Researcher: The target is a bacterial ubiquitin-like domain-containing protein.

Target sequence: MAMITVQVWDATGNKRQEVELPDDAPVNRILAVLLEKMHLPQVAPDGQPLSYKFHHKRSGKQLLDHQCLADVGVQNADVLRLQPEITAG

Starting nanobody, numbered sequentially along the chain: QVQLVESGGGVVQPGRSLRLSCAASGFTGYELEMGWYRQAPGKQRELVASIDLIFRETNYADSVKGRFTISRDNSKNTMYLQMNSLKPEDTAVYYCATDTYNFYGGKKNFHWGQGTQVTVSS

The two are predicted to dock like this:
Amino acid sequence: MAMITVQVWDATGNKRQEVELPDDAPVNRILAVLLEKMHLPQVAPDGQPLSYKFHHKRSGKQLLDHQCLADVGVQNADVLRLQPEITAG
Amino acid sequence: QVQLVESGGGVVQPGRSLRLSCAASGFTGYELEMGWYRQAPGKQRELVASIDLIFRETNYADSVKGRFTISRDNSKNTMYLQMNSLKPEDTAVYYCATDTYNFYGGKKNFHWGQGTQVTVSS
């Protein structure tokens, strides 16, 4: 396990937070911690459930829930954008 | 099993300094936050200082800002509280604490040390 420092942006890019994250933890677990610590909503204003995905800015790829940051080659100083999505359930 | 051991407490005169240490061992997950709390006789336990390990941010109680500094040495799994310009109202038992997350089981666990006495008196 190595710790990497990245910037996490909200969907608009206006809120930017530097964070230190483990490179071998599953993305869905990292998201769970960040949602709680950043107090991000888990439901839309209309009551529909939200989920969040990371988009890796340098590569342009969305990170899948089972991947870790090392699997997709995320490096120090990279940007991960949080994208809320309406869940189908 | 997470174990937290505080050291560095003692009796000092007002205006002096102390450095508290918290040695941590037995982590089975990821540390989210570490901090120092204190409890004076007859008072509720209060947060003194904390460090968020995800955001690399420190927070301090207003009563200690500018006097106390929290820091961490990752190579030794040790957290410190540098306490400068000590006042009689800083007298308390000081506890270190950590909030950990088990990425495989998804559980948060909050752990306390046993405490170390700090007494500031002339």

All structures and outcomes here are computed predictions, not measurements.

The first step is Leu53Phe/Phe103Ile/Gly106Ala in the binder. How does it fare?

Modeller: It comes out behind the starting design in the prediction. CDR2 gains an aromatic ring, while CDR3 loses one along with a flexible glycine. Neither design is placed reliably on the target, so contacts cannot explain the result.

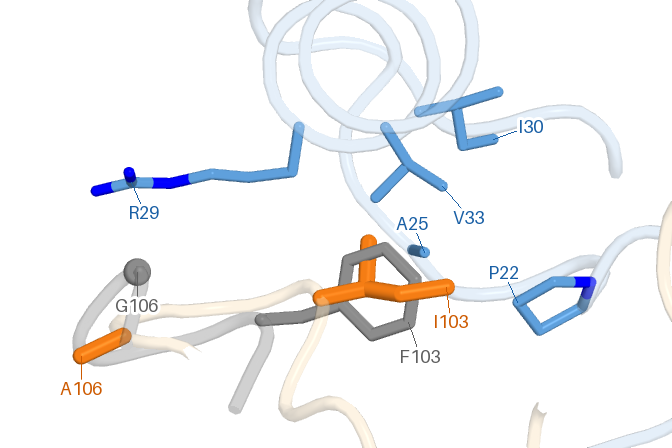
Phe103Ile/Gly106Ala with target Pro22, Arg29 and Val33, showing old side chains in gray, new ones in orange and target residues in blue. Throughout, dashed lines are the polar contacts of just the one model drawn; the text follows the consensus of the predictions, so the two can differ.

Researcher: Back on the starting design, what about Leu32Trp/Tyr101Lys/Gly106Arg?

Modeller: That is predicted to weaken binding. It puts a bulky ring in CDR1 and two positive charges in CDR3, but there is still no trustworthy pose to interpret.

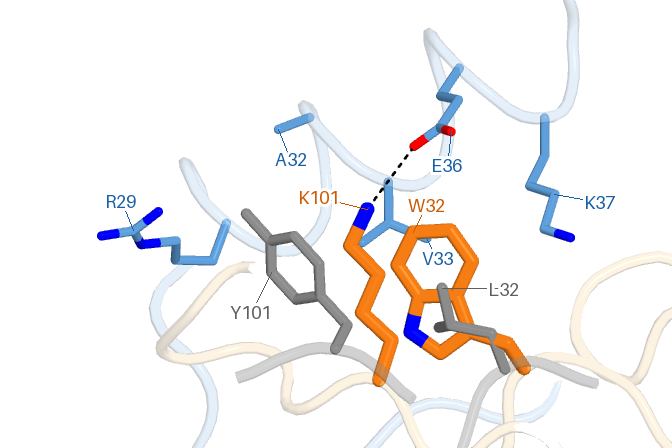
Leu32Trp/Tyr101Lys with target Arg29, Val33, Glu36 and Lys37.

Researcher: And Phe55Gln/Arg56Ser/Glu57Leu, all in CDR2?

Modeller: This variant is less likely to bind, by the model. An aromatic residue turns polar and two charges disappear. Its placement remains uncertain, leaving the cause open.

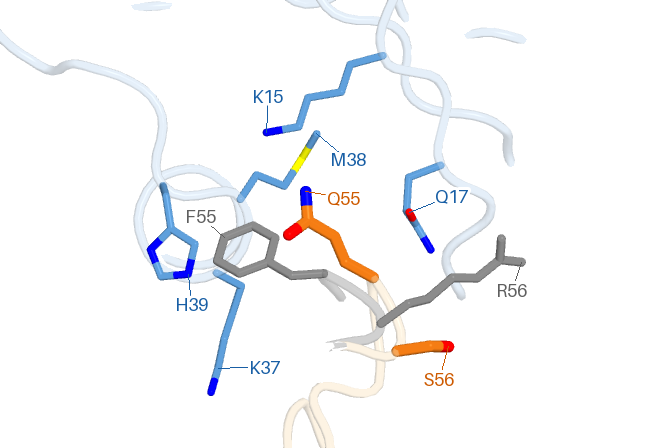
Phe55Gln/Arg56Ser with target Gln17, Lys37 and Met38, the old binder overlaid on the new pose.

Researcher: What does Tyr30Met/Phe55Tyr/Phe103Leu do?

Modeller: It also falls behind in the prediction. CDR1 and CDR3 each trade a ring for a nonaromatic chain, and CDR2 gains a hydroxyl. No dependable contacts emerge, and the starting design remains the incumbent.

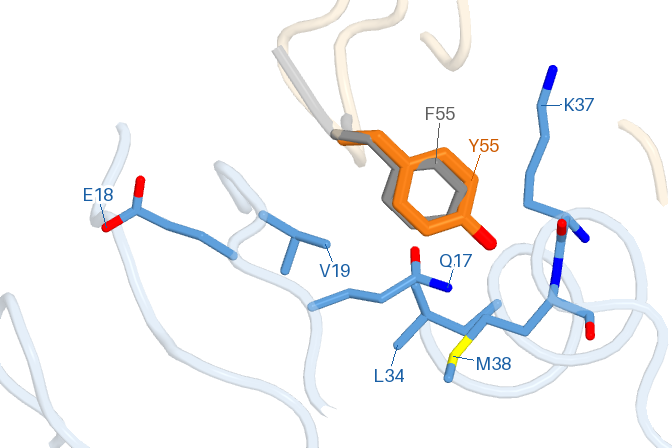
Phe55Tyr with target Gln17, Val19, Lys37 and Met38.

Researcher: How about Phe55Leu alone?

Modeller: The modelled interface improves, and the binder now has a credible pose. Its Leu55 makes a backbone hydrogen bond to target Gln17 and rests against both Gln17 and Lys37. Leucine may fit the carbon-rich stems of those side chains better than a rigid ring, though the phenylalanine has no reliable contacts to compare. Leu55 is carried forward.

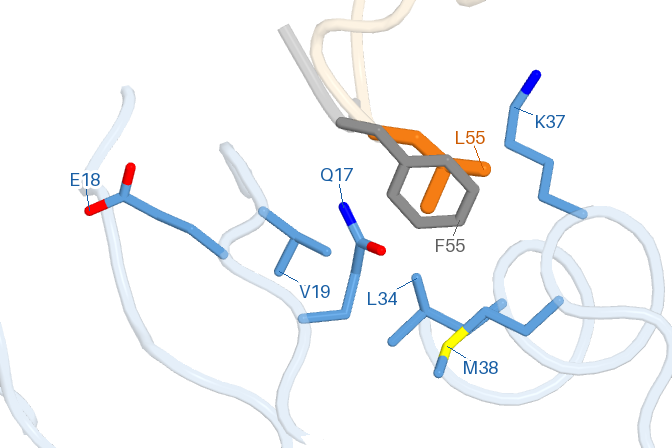
Phe55Leu with target Gln17, Val19, Lys37 and Met38.

Researcher: At the same position, what happens with Leu55Glu?

Modeller: The modelled interaction gets much weaker. The pose becomes uncertain, along with the contacts to target Gln17 and Lys37. An acid might seem a natural partner for that lysine, but it probably suits a packing site poorly and may be repelled by target Glu18. Leucine stays.

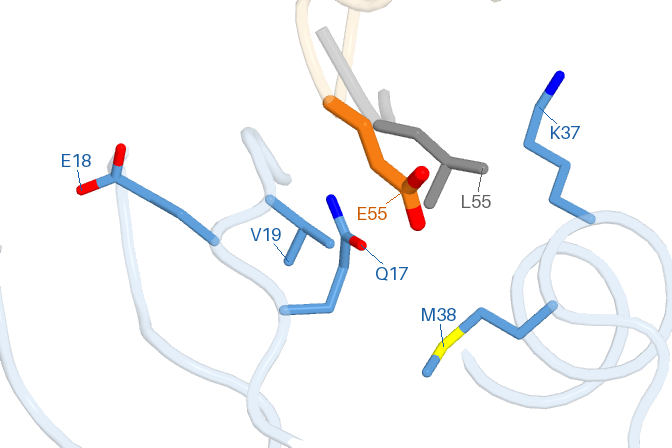
Leu55Glu overlaid on the earlier pose, with target Gln17, Glu18 and Lys37.

Researcher: What about Gly106Trp in CDR3?

Modeller: It is predicted to weaken binding. Glycine only grazes target Arg29, whereas tryptophan lies against Arg29 and Ala32 on the target's helix. Elsewhere, however, binder Tyr30 loses its packing with target Met3, and binder Lys108 loses its salt bridge to target Glu36. Accommodating the ring seems to cost more than it gains, so Gly106 stays.

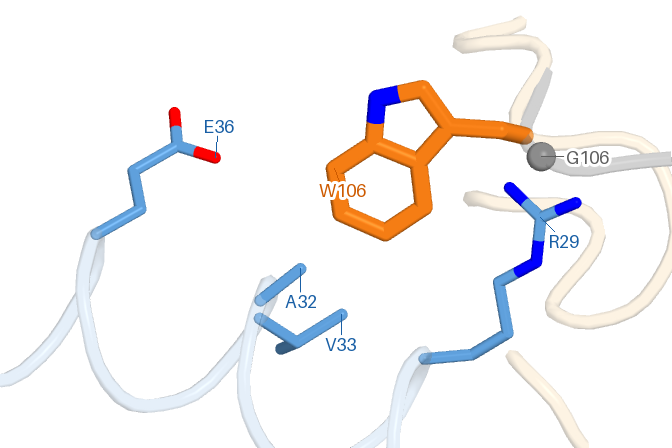
Gly106Trp with target Arg29, Ala32, Val33 and Glu36.

Researcher: How does Leu53Gly/Leu55Tyr/Arg56Leu compare with the incumbent?

Modeller: It comes out far behind in the prediction. In the incumbent's CDR2, Leu53 brushes target Glu20, Leu55 sits against target Gln17 and Lys37, and Arg56 forms a salt bridge with target Glu18. The variant has no settled placement. A looser backbone, a ring at 55 and the missing charge could each contribute.

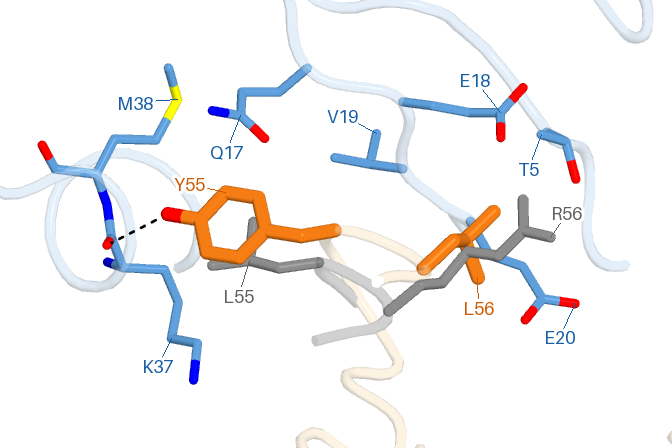
Leu55Tyr/Arg56Leu with target Gln17, Glu18, Glu20 and Lys37.

Researcher: And Tyr30Ser in CDR1?

Modeller: Binding becomes less likely, by the model. Binder Tyr30 lies against target Met1, Met3 and Pro22 and hydrogen-bonds to target Asp24. With serine, the pose is unreliable. This small polar residue may provide neither packing nor support for the loop's shape, and the swap is dropped.

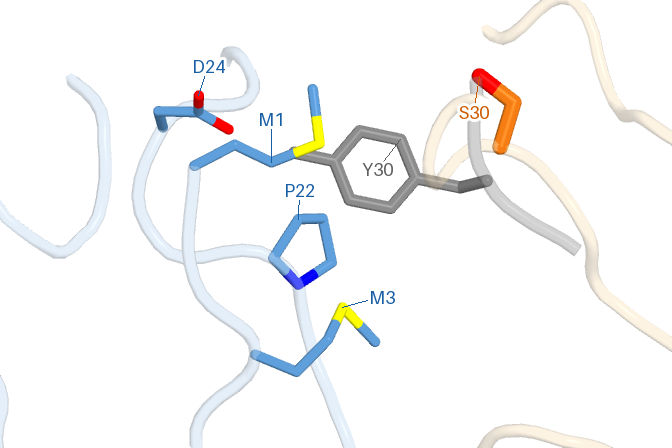
Tyr30Ser overlaid on the earlier pose, with target Met1, Met3, Pro22 and Asp24.

Researcher: What comes of Ile54Lys/Arg56Met/Gly105Met?

Modeller: The modelled interface deteriorates sharply, leaving no convincing pose. In the incumbent, Ile54 makes a backbone-to-backbone hydrogen bond with Glu20 on a target strand and leans on target Lys37, while Gly105 skims target Arg29. Lysine at 54 could bring like charges together, and methionine at 56 cannot keep the salt bridge to target Glu18. Either might explain the loss, as might the bulk at 105.

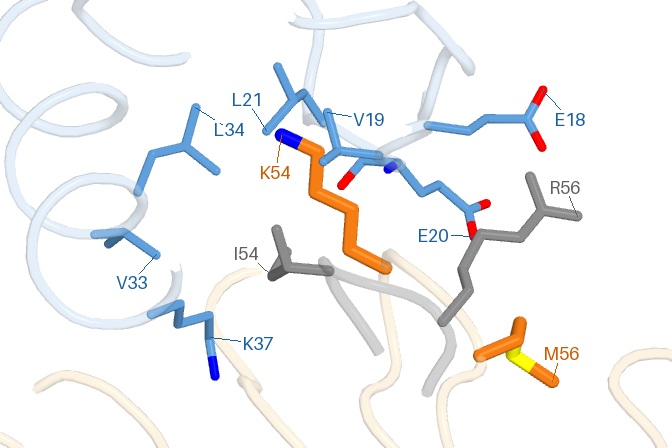
Ile54Lys/Arg56Met overlaid on the earlier pose, with target Glu18, Glu20 and Lys37.

Researcher: The next step is Arg56Lys/Tyr104His/Gly105Thr. What happens?

Modeller: It is predicted to strengthen binding, and all three swaps are kept. Lys56 preserves the salt bridge to target Glu18 and adds packing against Glu20. His104 gives up the tyrosine's hydrogen bond to the backbone of target Asp24 but stays against target Pro26. Both His104 and Thr105 gain backbone hydrogen bonds to target Arg29. Keeping the charge while securing CDR3 to the helix plausibly helps, though no single swap can take the credit.

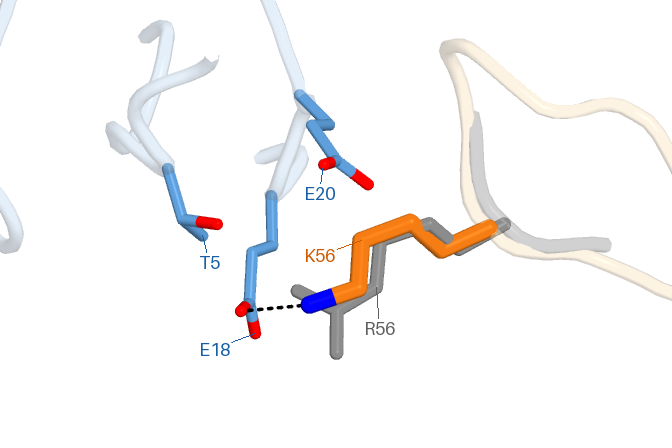
Arg56Lys with target Thr5, Glu18 and Glu20.

Researcher: What about Phe103Met?

Modeller: The design is far less likely to bind, by the model. Binder Phe103 nestles among target Pro22, Ala25, Arg29, Ile30 and Val33, with a backbone hydrogen bond to Arg29. Methionine yields no reliable pose. This largely nonpolar patch, where a loop meets the helix, appears to need the ring's broad, rigid shape as well as its hydrophobicity. Phe103 stays.

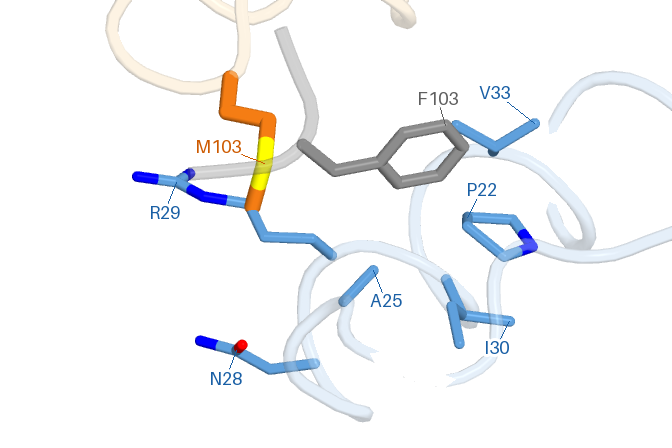
Phe103Met overlaid on the earlier pose, with target Pro22, Ala25, Arg29, Ile30 and Val33.

Researcher: How does Leu32Arg/Ile54Phe/Tyr101Glu fare?

Modeller: The modelled interaction weakens greatly. The incumbent's Leu32 touches target Val33 and Lys37, its Ile54 touches that lysine, and its Tyr101 touches that valine. The variant cannot be placed with confidence. Two charges and a larger ring probably disrupt this nonpolar packing along the helix, but their effects cannot be separated.

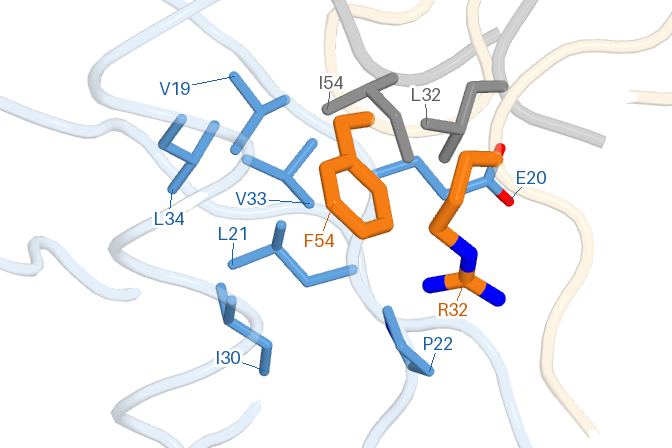
Leu32Arg/Ile54Phe with target Val19, Glu20, Val33 and Leu34.

Researcher: And Asp52Tyr/Leu55Ile/Glu57Asp in CDR2?

Modeller: That lands far behind in the prediction. Binder Asp52 packs against target Lys37 and forms a salt bridge with it, whereas tyrosine hardly reaches it. Ile55 keeps the contacts with target Gln17 but loses Lys37, and Asp57 loses a marginal contact with that glutamine.

Neighbours are affected too: binder Ile54 slips off target Lys37, and binder Lys56 parts from target Glu18 and Glu20. A new salt bridge from binder Glu33 to target Lys37 apparently cannot compensate, and the incumbent stands.

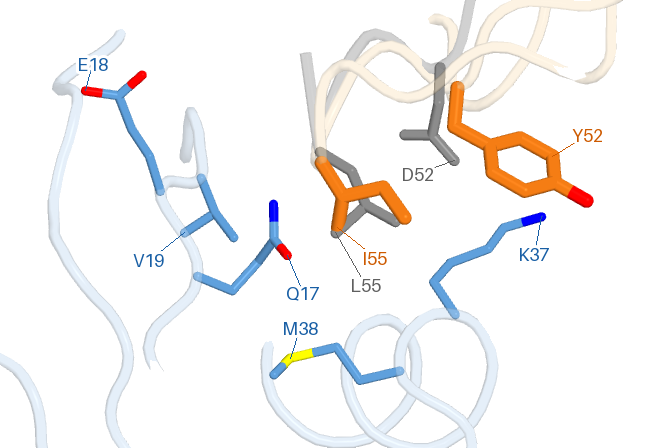
Asp52Tyr/Leu55Ile with target Gln17, Glu18, Lys37 and Met38.

Researcher: What does Tyr30Pro/Leu32Ile/Phe110Ser do?

Modeller: The modelled interface improves, making this the incumbent. Ile32 loses leucine's contact with target Val33 but stays against target Lys37 and adds a backbone hydrogen bond to it. Binder Glu33 gains a salt bridge to the same lysine.

These gains may outweigh the losses. Of the tyrosine's packing with target Met1, Met3 and Pro22, Pro30 retains only a light touch on Met1, and binder Lys56 leaves target Glu20. Proline might brace the loop in a way serine at 30 cannot, but this step does not isolate it. Position 110 has no lasting target contact either way.

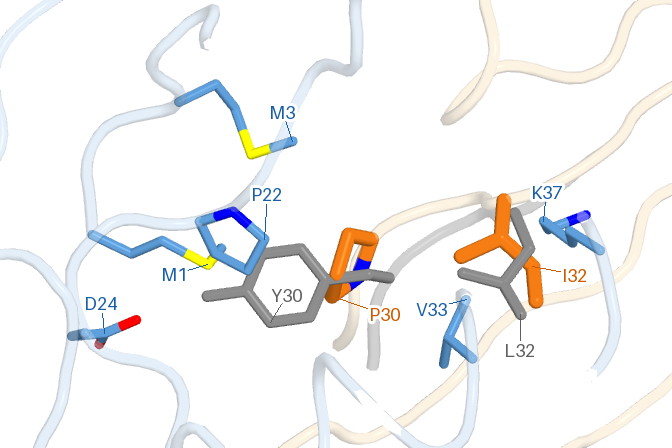
Tyr30Pro/Leu32Ile with target Met1, Met3, Pro22, Val33 and Lys37.

Researcher: How about Gly29Ala/Glu31Ile/Glu33Asp in CDR1?

Modeller: It comes out ahead in the prediction, and the swaps are kept. Binder positions 29 and 31 make no persistent target contact before or after, and the shorter Asp33 retains the salt bridge to target Lys37. The contacts do not explain the gain.

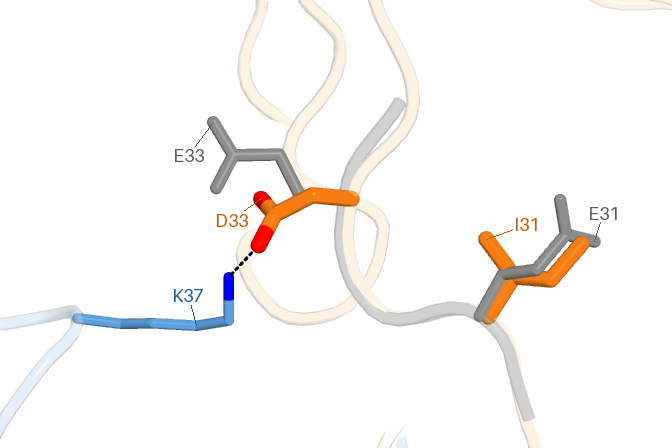
Glu31Ile/Glu33Asp with target Lys37.

Researcher: Which design is best overall?

Modeller: This incumbent, which has a confidently modelled interface and is far ahead of the start in the prediction. It carries Gly29Ala/Tyr30Pro/Glu31Ile/Leu32Ile/Glu33Asp/Phe55Leu/Arg56Lys/Tyr104His/Gly105Thr/Phe110Ser.

Its sequence is: QVQLVESGGGVVQPGRSLRLSCAASGFTAPIIDMGWYRQAPGKQRELVASIDLILKETNYADSVKGRFTISRDNSKNTMYLQMNSLKPEDTAVYYCATDTYNFHTGKKNSHWGQGTQVTVSS

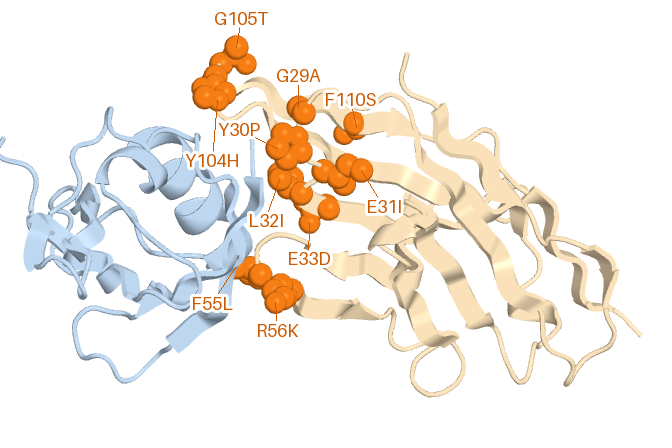
The whole final complex, with the target pale blue, the binder pale orange and side chains that differ from the start as orange spheres.

Researcher: So what does this target want from a binder?

Modeller: The predictions favor surrounding target Lys37, with acids at binder positions 33 and 52 for its charge and aliphatic side chains at 32, 54 and 55 for its stem. Leucine is the best supported choice at 55, where it finally reaches target Met38 too. Along the target's strand, they favor backbone hydrogen bonds from binder 54 and 55, and a positive charge at 56 facing target Glu18.

In CDR3, they favor phenylalanine at 103 on the nonpolar patch. Around it, binder Tyr101 rests on target Arg29 and Val33, Thr105 makes a backbone hydrogen bond to that arginine, and binder Lys108 pairs with target Glu36.

Single swaps argue against glutamate or phenylalanine at binder position 55, methionine at 103, serine at 30 and tryptophan at 106. Less directly, grouped swaps argue against charges at 32, 54 and 101, and against removing those at 52 and 56. Added bulk is disfavored where its new contacts come at the expense of existing salt bridges.